# Designing a nanobody against MraZ

A binder for MraZ, a transcriptional regulator from Eubacteriales, faces a problem of mixed chemistry. The site considered here combines basic, acidic and nonpolar side chains across strands, loops and a short stretch of helix. Covering nonpolar surface is generally favorable, but burying a charge without a partner is costly.

Target sequence: MLIGQYKHNVDLKGRLIMPQKFRDDLGETYIVTRGLDSCLFVYPMKEWEVLAERIKALPMAKGRELQRFFFANAEEVVTDAQGRMLIPANLRQYAGLKKEAVVIGSLTRVEIWDRQSWENACENLTGSAVEEAMIELGF

Starting nanobody: QVQLQESGGGLVQPGGSLRLSCAASGDTSDIVQMGWYRQSPGKQRELVATITDDGLIGHVYSVKGRFTISRENAKNAWYLQMNSLKPEDTGVYYCHAQFRYYPPSWGQGTQVTVSS

All structures and effects on binding described here came from a prediction model and are at best plausible estimates, since nothing was measured. Residues are numbered sequentially along each chain, without an antibody numbering scheme. Every swap was made in the nanobody, and each variant was built on and compared with the current lead, the best design up to that point.

## The three CDR loops

L56Y, in CDR2, left predicted binding about the same and was not kept. Neither the starting design nor this variant could be placed reliably on MraZ, so there were no trustworthy contacts to compare.

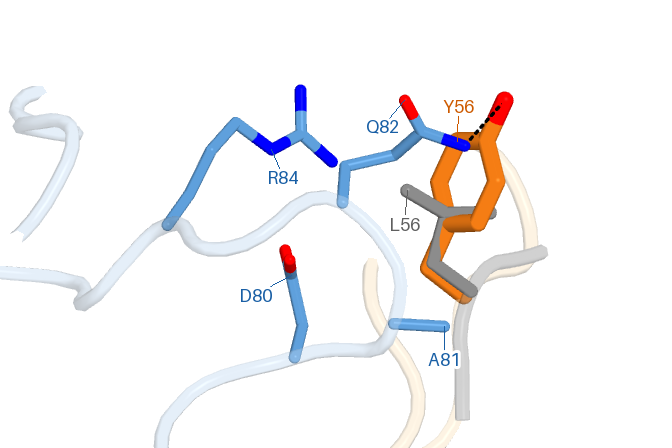
L56Y near target D80, A81, Q82 and R84, with the old side chain gray, the new one orange and target residues blue, as in the other close-ups. Only one of the repeated predictions is pictured each time, with dashes for its possible hydrogen bonds; the text follows the consensus of the predictions, so the two can differ.

D53Y/L56H/Q98F/Y101I, spanning CDR2 and CDR3, was inferior by the score. The binding mode remained uncertain, so contacts could not explain the decline, and no single swap could be blamed.

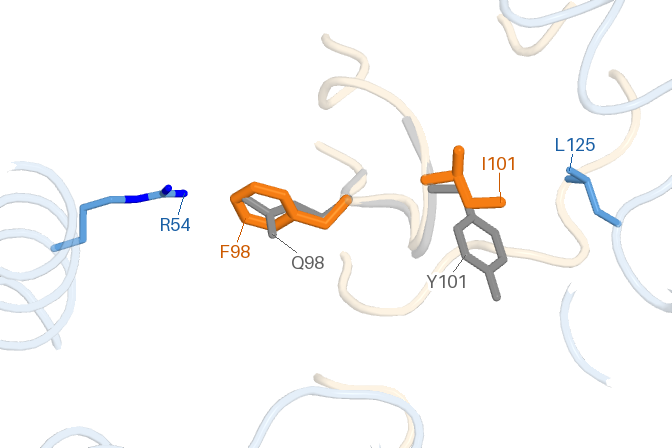
Q98F/Y101I near target R54 and L125, with the old binder laid onto the new pose.

R100L, in CDR3, was predicted to improve binding and became the current lead. The model now found a credible pose, in which L100 lay against target K13 and its backbone hydrogen-bonded to target R92. Arginine would probably be repelled by these two basic residues, whereas leucine can rest on the hydrocarbon part of the lysine.

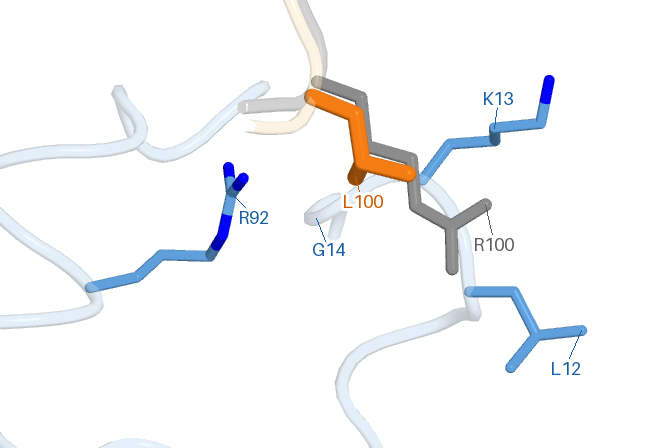
R100L beside target L12, K13, G14 and R92.

With Q33W, in CDR1, predicted affinity decreased sharply. Q33 had rested against target L86, and the variant had no dependable pose. Although a leucine might seem a good partner for tryptophan, the ring was probably too large for the space.

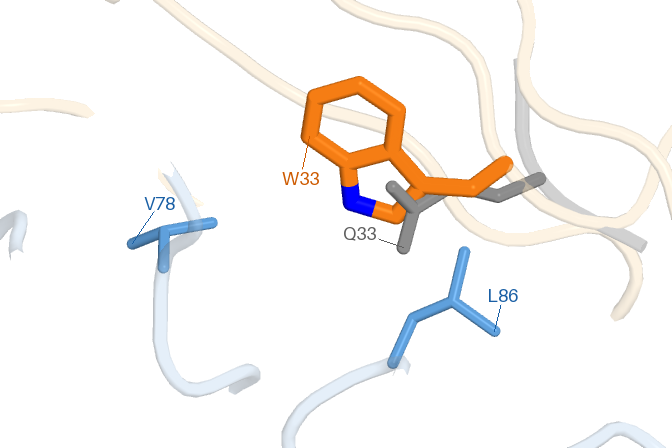
Q33W beside target V78 and L86.

## Around the target's D80 loop and A89 helix

L56I, in CDR2, made predicted binding stronger and was carried forward. Leucine had packed against target D80 and Q82, and isoleucine reached A81 as well. The two side chains are equal in size and similarly nonpolar, which suggests that branching nearer the backbone fitted this loop better.

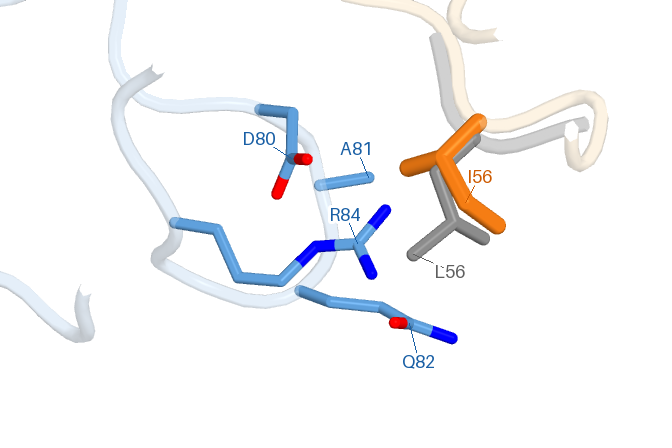
L56I beside target D80, A81, Q82 and R84.

Y102S, in CDR3, had little effect on predicted affinity and was not adopted. Both tyrosine and serine only grazed target A89, so the aromatic ring seemed to contribute little.

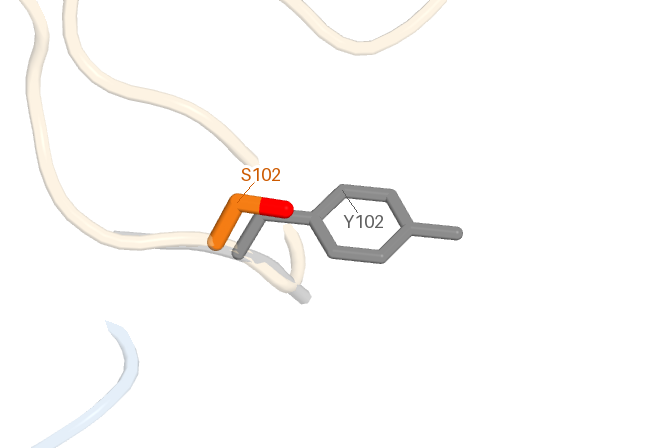
Y102S, with no target residue close enough to be drawn.

D53E/D54S/I57L/Y101D was predicted to impair binding severely, and no reliable pose remained. In the current lead, D53 formed salt bridges with target K13 and R15, and D54 formed one with target R84. I57 shared a backbone hydrogen bond with target A81, while Y101 only brushed target A89. Disturbing the CDR2 salt bridges is a plausible cause, but the four swaps could not be separated.

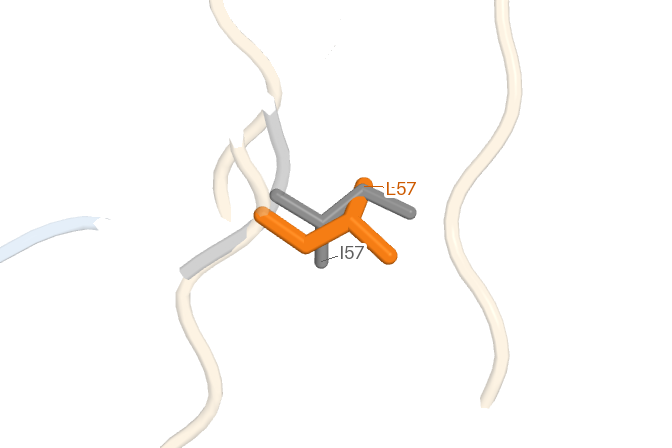
I57L, with the variant laid onto the earlier pose and no target residue close enough to be drawn.

## CDR2 at the basic patch, and the CDR3 edge

Predicted binding was much weaker with T52I in CDR2. Threonine had made only slight contact with target R15, D80 and R84, yet the model could no longer place the binder with confidence. A larger, wholly nonpolar side chain may have crowded this charged cluster.

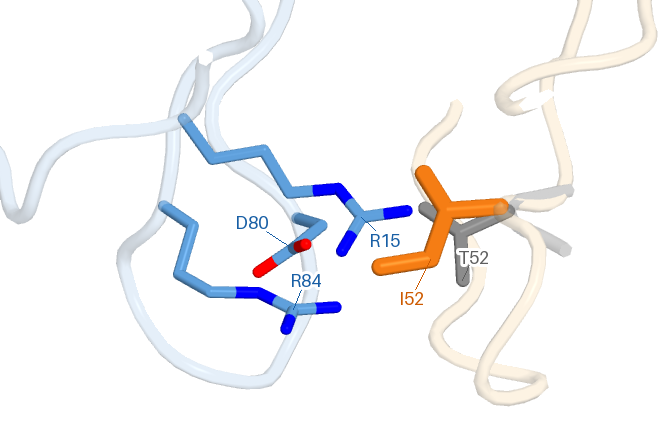
T52I near target R15, D80 and R84, with the variant laid onto the earlier pose.

F99W, in CDR3, was roughly level by the score, and the current lead stood. Phenylalanine had skimmed target A89, and tryptophan added only a glancing contact with target R92. The extra ring apparently found little to pack against.

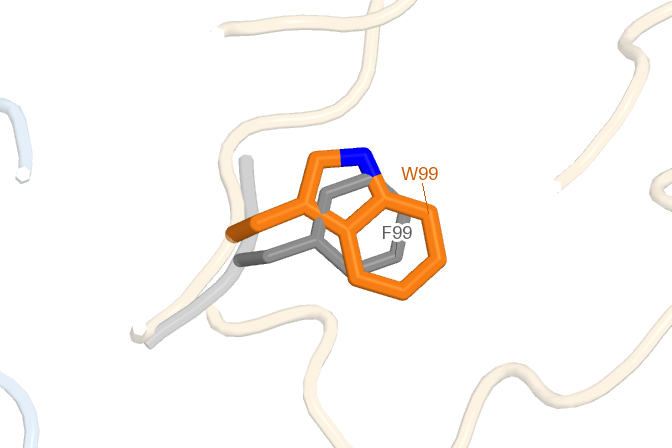
F99W, with no target residue close enough to be drawn.

D54W/I57Y/Q98L/L100H decreased predicted affinity greatly and left the pose unresolved. It altered four contacting positions together: D54 had paired with target R84, I57 had bonded to the backbone of target A81, Q98 had packed against target L86, and L100 had engaged target K13 and R92. This variant alone could not show which change mattered.

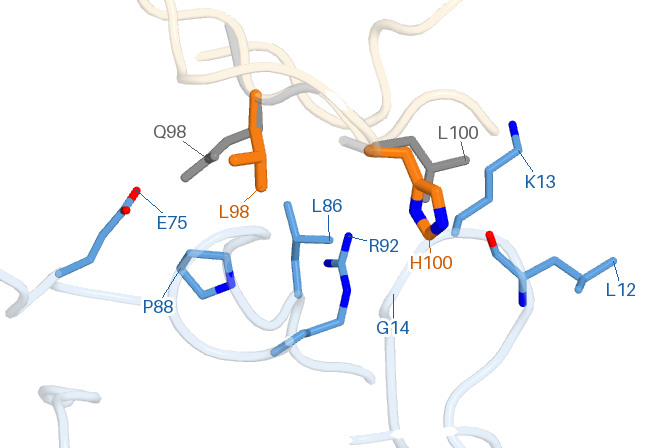
Q98L/L100H near target L12, K13, G14, E75, L86, P88 and R92, with the variant laid onto the earlier pose.

D54L on its own was far inferior by the score. Aspartate had formed a salt bridge with target R84, and with leucine the pose became uncertain. Leucine has a similar branched shape but no charge, which points to the carboxylate as the important feature.

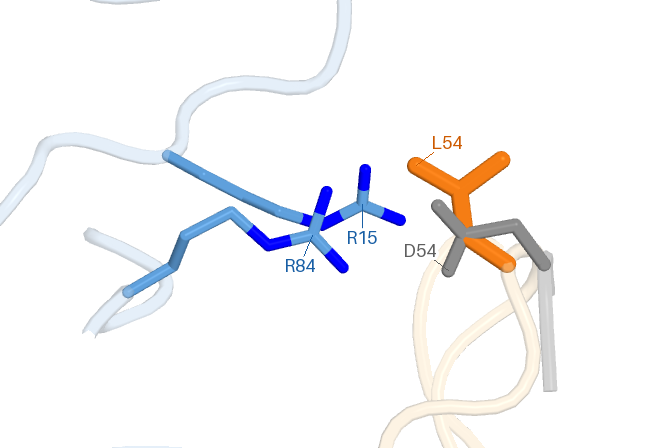
D54L near target R15 and R84, with the variant laid onto the earlier pose.

T52S increased predicted affinity and gave the next current lead. Serine kept the light contacts with target R15 and R84 but no longer touched D80, and in this design binder D54 formed salt bridges with both arginines. Taken with T52I, this suggests that a small polar residue at 52 leaves room for the neighboring charges to pair.

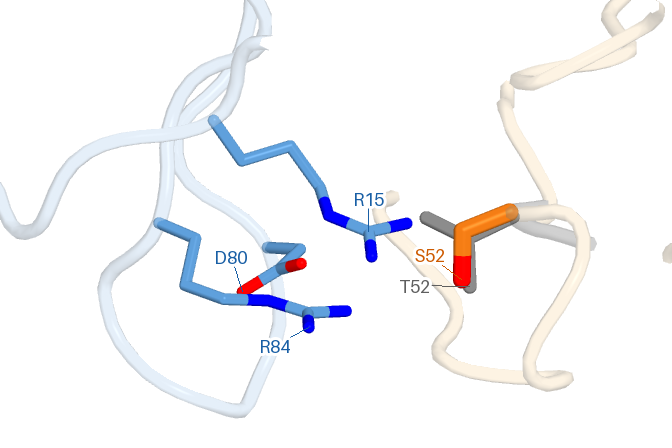
T52S beside target R15, D80 and R84.

For D54W, now tested alone, predicted binding was far weaker. The swap removed the carboxylate that had bridged target R15 and R84, and no convincing pose was found. Tryptophan can stack on arginine, but here it seemed no better than leucine at replacing a negative charge.

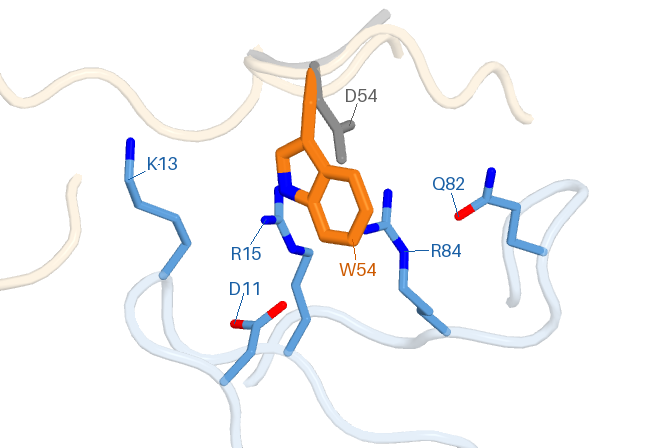
D54W near target D11, K13, R15, Q82 and R84, with the variant laid onto the earlier pose.

The reversion I56L was predicted to impair binding, so isoleucine stayed. Leucine still packed against target D80 and Q82 but lost A81. This mirrored L56I and supported a preference for isoleucine's shape at this loop.

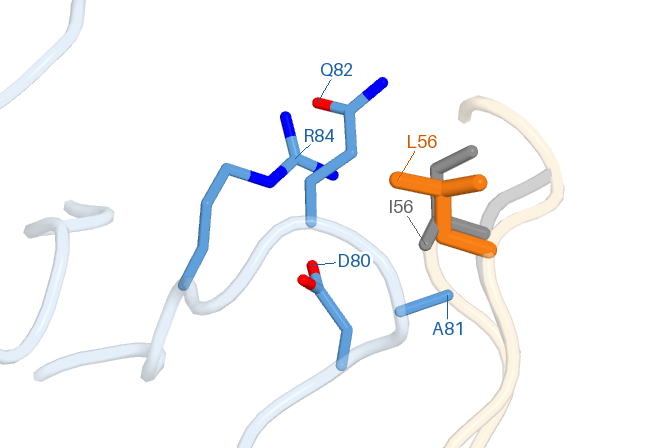
I56L beside target D80, A81, Q82 and R84.

## The strands bearing target R15, E75 and L86

V32L/G58T/Q98M/P104S, touching all three CDRs, was superior by the score and became the current lead. L32 kept valine's packing against target K13 and L86 and added a backbone hydrogen bond to target R15. T58 packed against target V78, where glycine had only skirted V78 and D80. M98 extended glutamine's contact with target L86 to P88, as suits a flexible nonpolar chain. S104 hydrogen-bonded to target E75, which proline had merely brushed.

Contacts also shifted elsewhere. Framework residues L47 and V60 gained packing against target T29 and E28, respectively, and binder H96 gained a hydrogen bond to target E75. Meanwhile, D54 lost its salt bridge to target R15, and both I56 and I57 lost their interactions with target A81. The gain belonged to the set, since none of these swaps was tested alone.

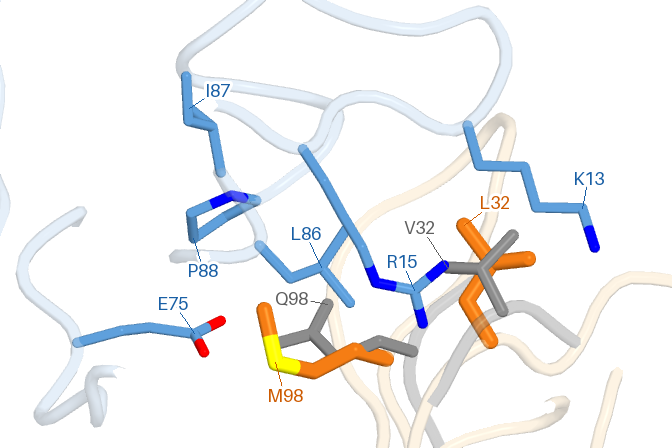
V32L/Q98M beside target K13, R15, E75, L86, I87 and P88.

D53P, in CDR2, caused a steep decrease in predicted affinity. Aspartate had formed salt bridges with target K13 and R15, and the proline variant could not be positioned reliably. Proline both removes the charge and constrains the backbone, and either could account for the result.

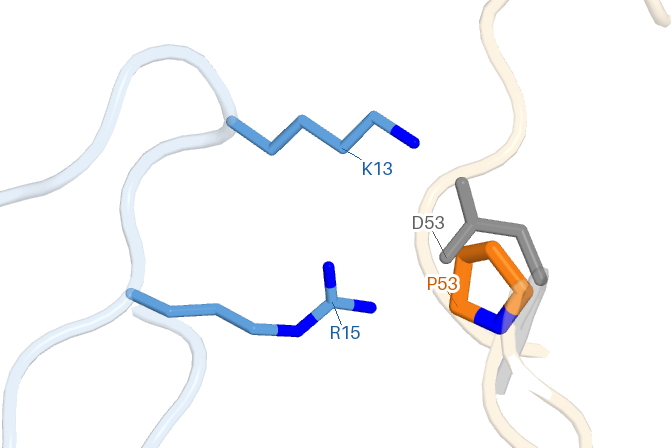
D53P near target K13 and R15, with the variant laid onto the earlier pose.

L32N/F99V/Y102S/P103L was predicted to impair binding heavily, leaving no trustworthy pose. L32 had packed against target K13 and L86, with a backbone bond to R15. The other three lay at the margin, with F99 near target A89 and R92, Y102 near A89 and P103 near N90. Losing the nonpolar side chain at 32 is a reasonable suspect, especially as Y102S had been neutral earlier, but it was not isolated.

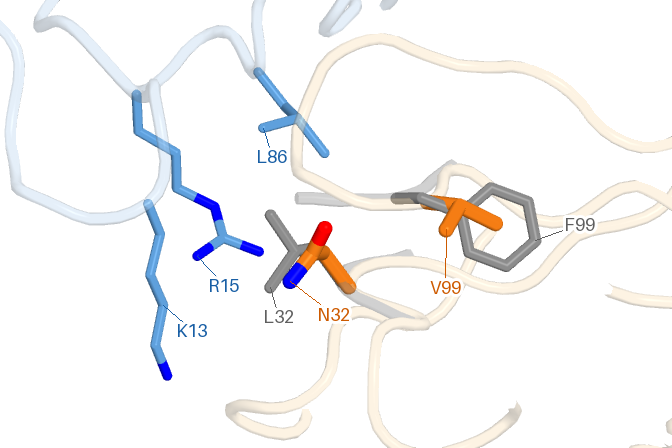
L32N/F99V near target K13, R15 and L86, with the variant laid onto the earlier pose.

M98Y, in CDR3, made predicted binding much weaker. Tyrosine kept methionine's contacts with target L86 and P88, and it also packed against and hydrogen-bonded to target E75. However, binder H96 lost its own bond to E75. The rigid ring may have displaced a better arrangement, although the contacts do not fully explain so large a drop.

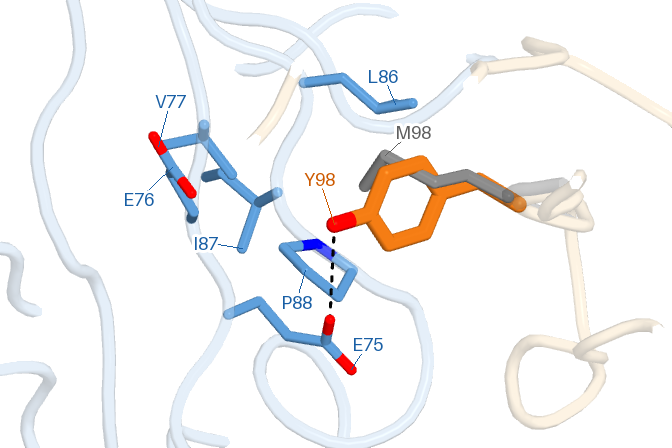
M98Y beside target E75, E76, V77, L86, I87 and P88.

## The assembled interface

The best design carried V32L/T52S/L56I/G58T/Q98M/R100L/P104S. It was far superior to the start by the score, and its interface was modelled with confidence.

Final nanobody: QVQLQESGGGLVQPGGSLRLSCAASGDTSDILQMGWYRQSPGKQRELVATISDDGIITHVYSVKGRFTISRENAKNAWYLQMNSLKPEDTGVYYCHAMFLYYPSSWGQGTQVTVSS

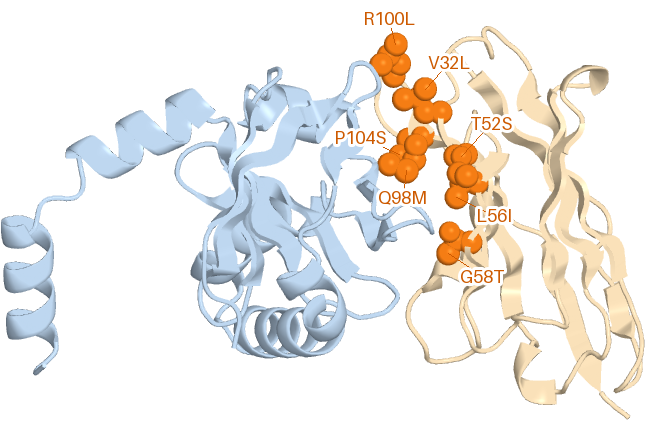
The final complex, with the target pale blue, the binder pale orange and side chains that differ from the start shown as orange spheres.

## What MraZ asks of a binder

The predictions favored two aspartates in CDR2, with D53 facing target K13 and R15 and D54 facing target R84. Beside them, they favored a small serine at 52 and isoleucine over leucine at 56, against the target's D80 loop. Near target K13 and R92, leucine at 100 was preferred to arginine.

Target L86 was covered by binder L32, Q33 and M98, all of moderate size. Binder T58 packed against target V78, while H96 and S104 hydrogen-bonded to target E75. Support for L32, T58, M98 and S104 came from their joint introduction. The framework also took part, with Y37 and L47 meeting target E76, L47 also touching T29, and V60 and Y61 meeting E28, though these positions were never varied.

Positions 99 and 102 each tolerated a single swap without gain. The predictions argued against removing either CDR2 aspartate, adding nonpolar bulk at 52, restoring a positive charge at 100, or placing a large aromatic ring at 33 or 98.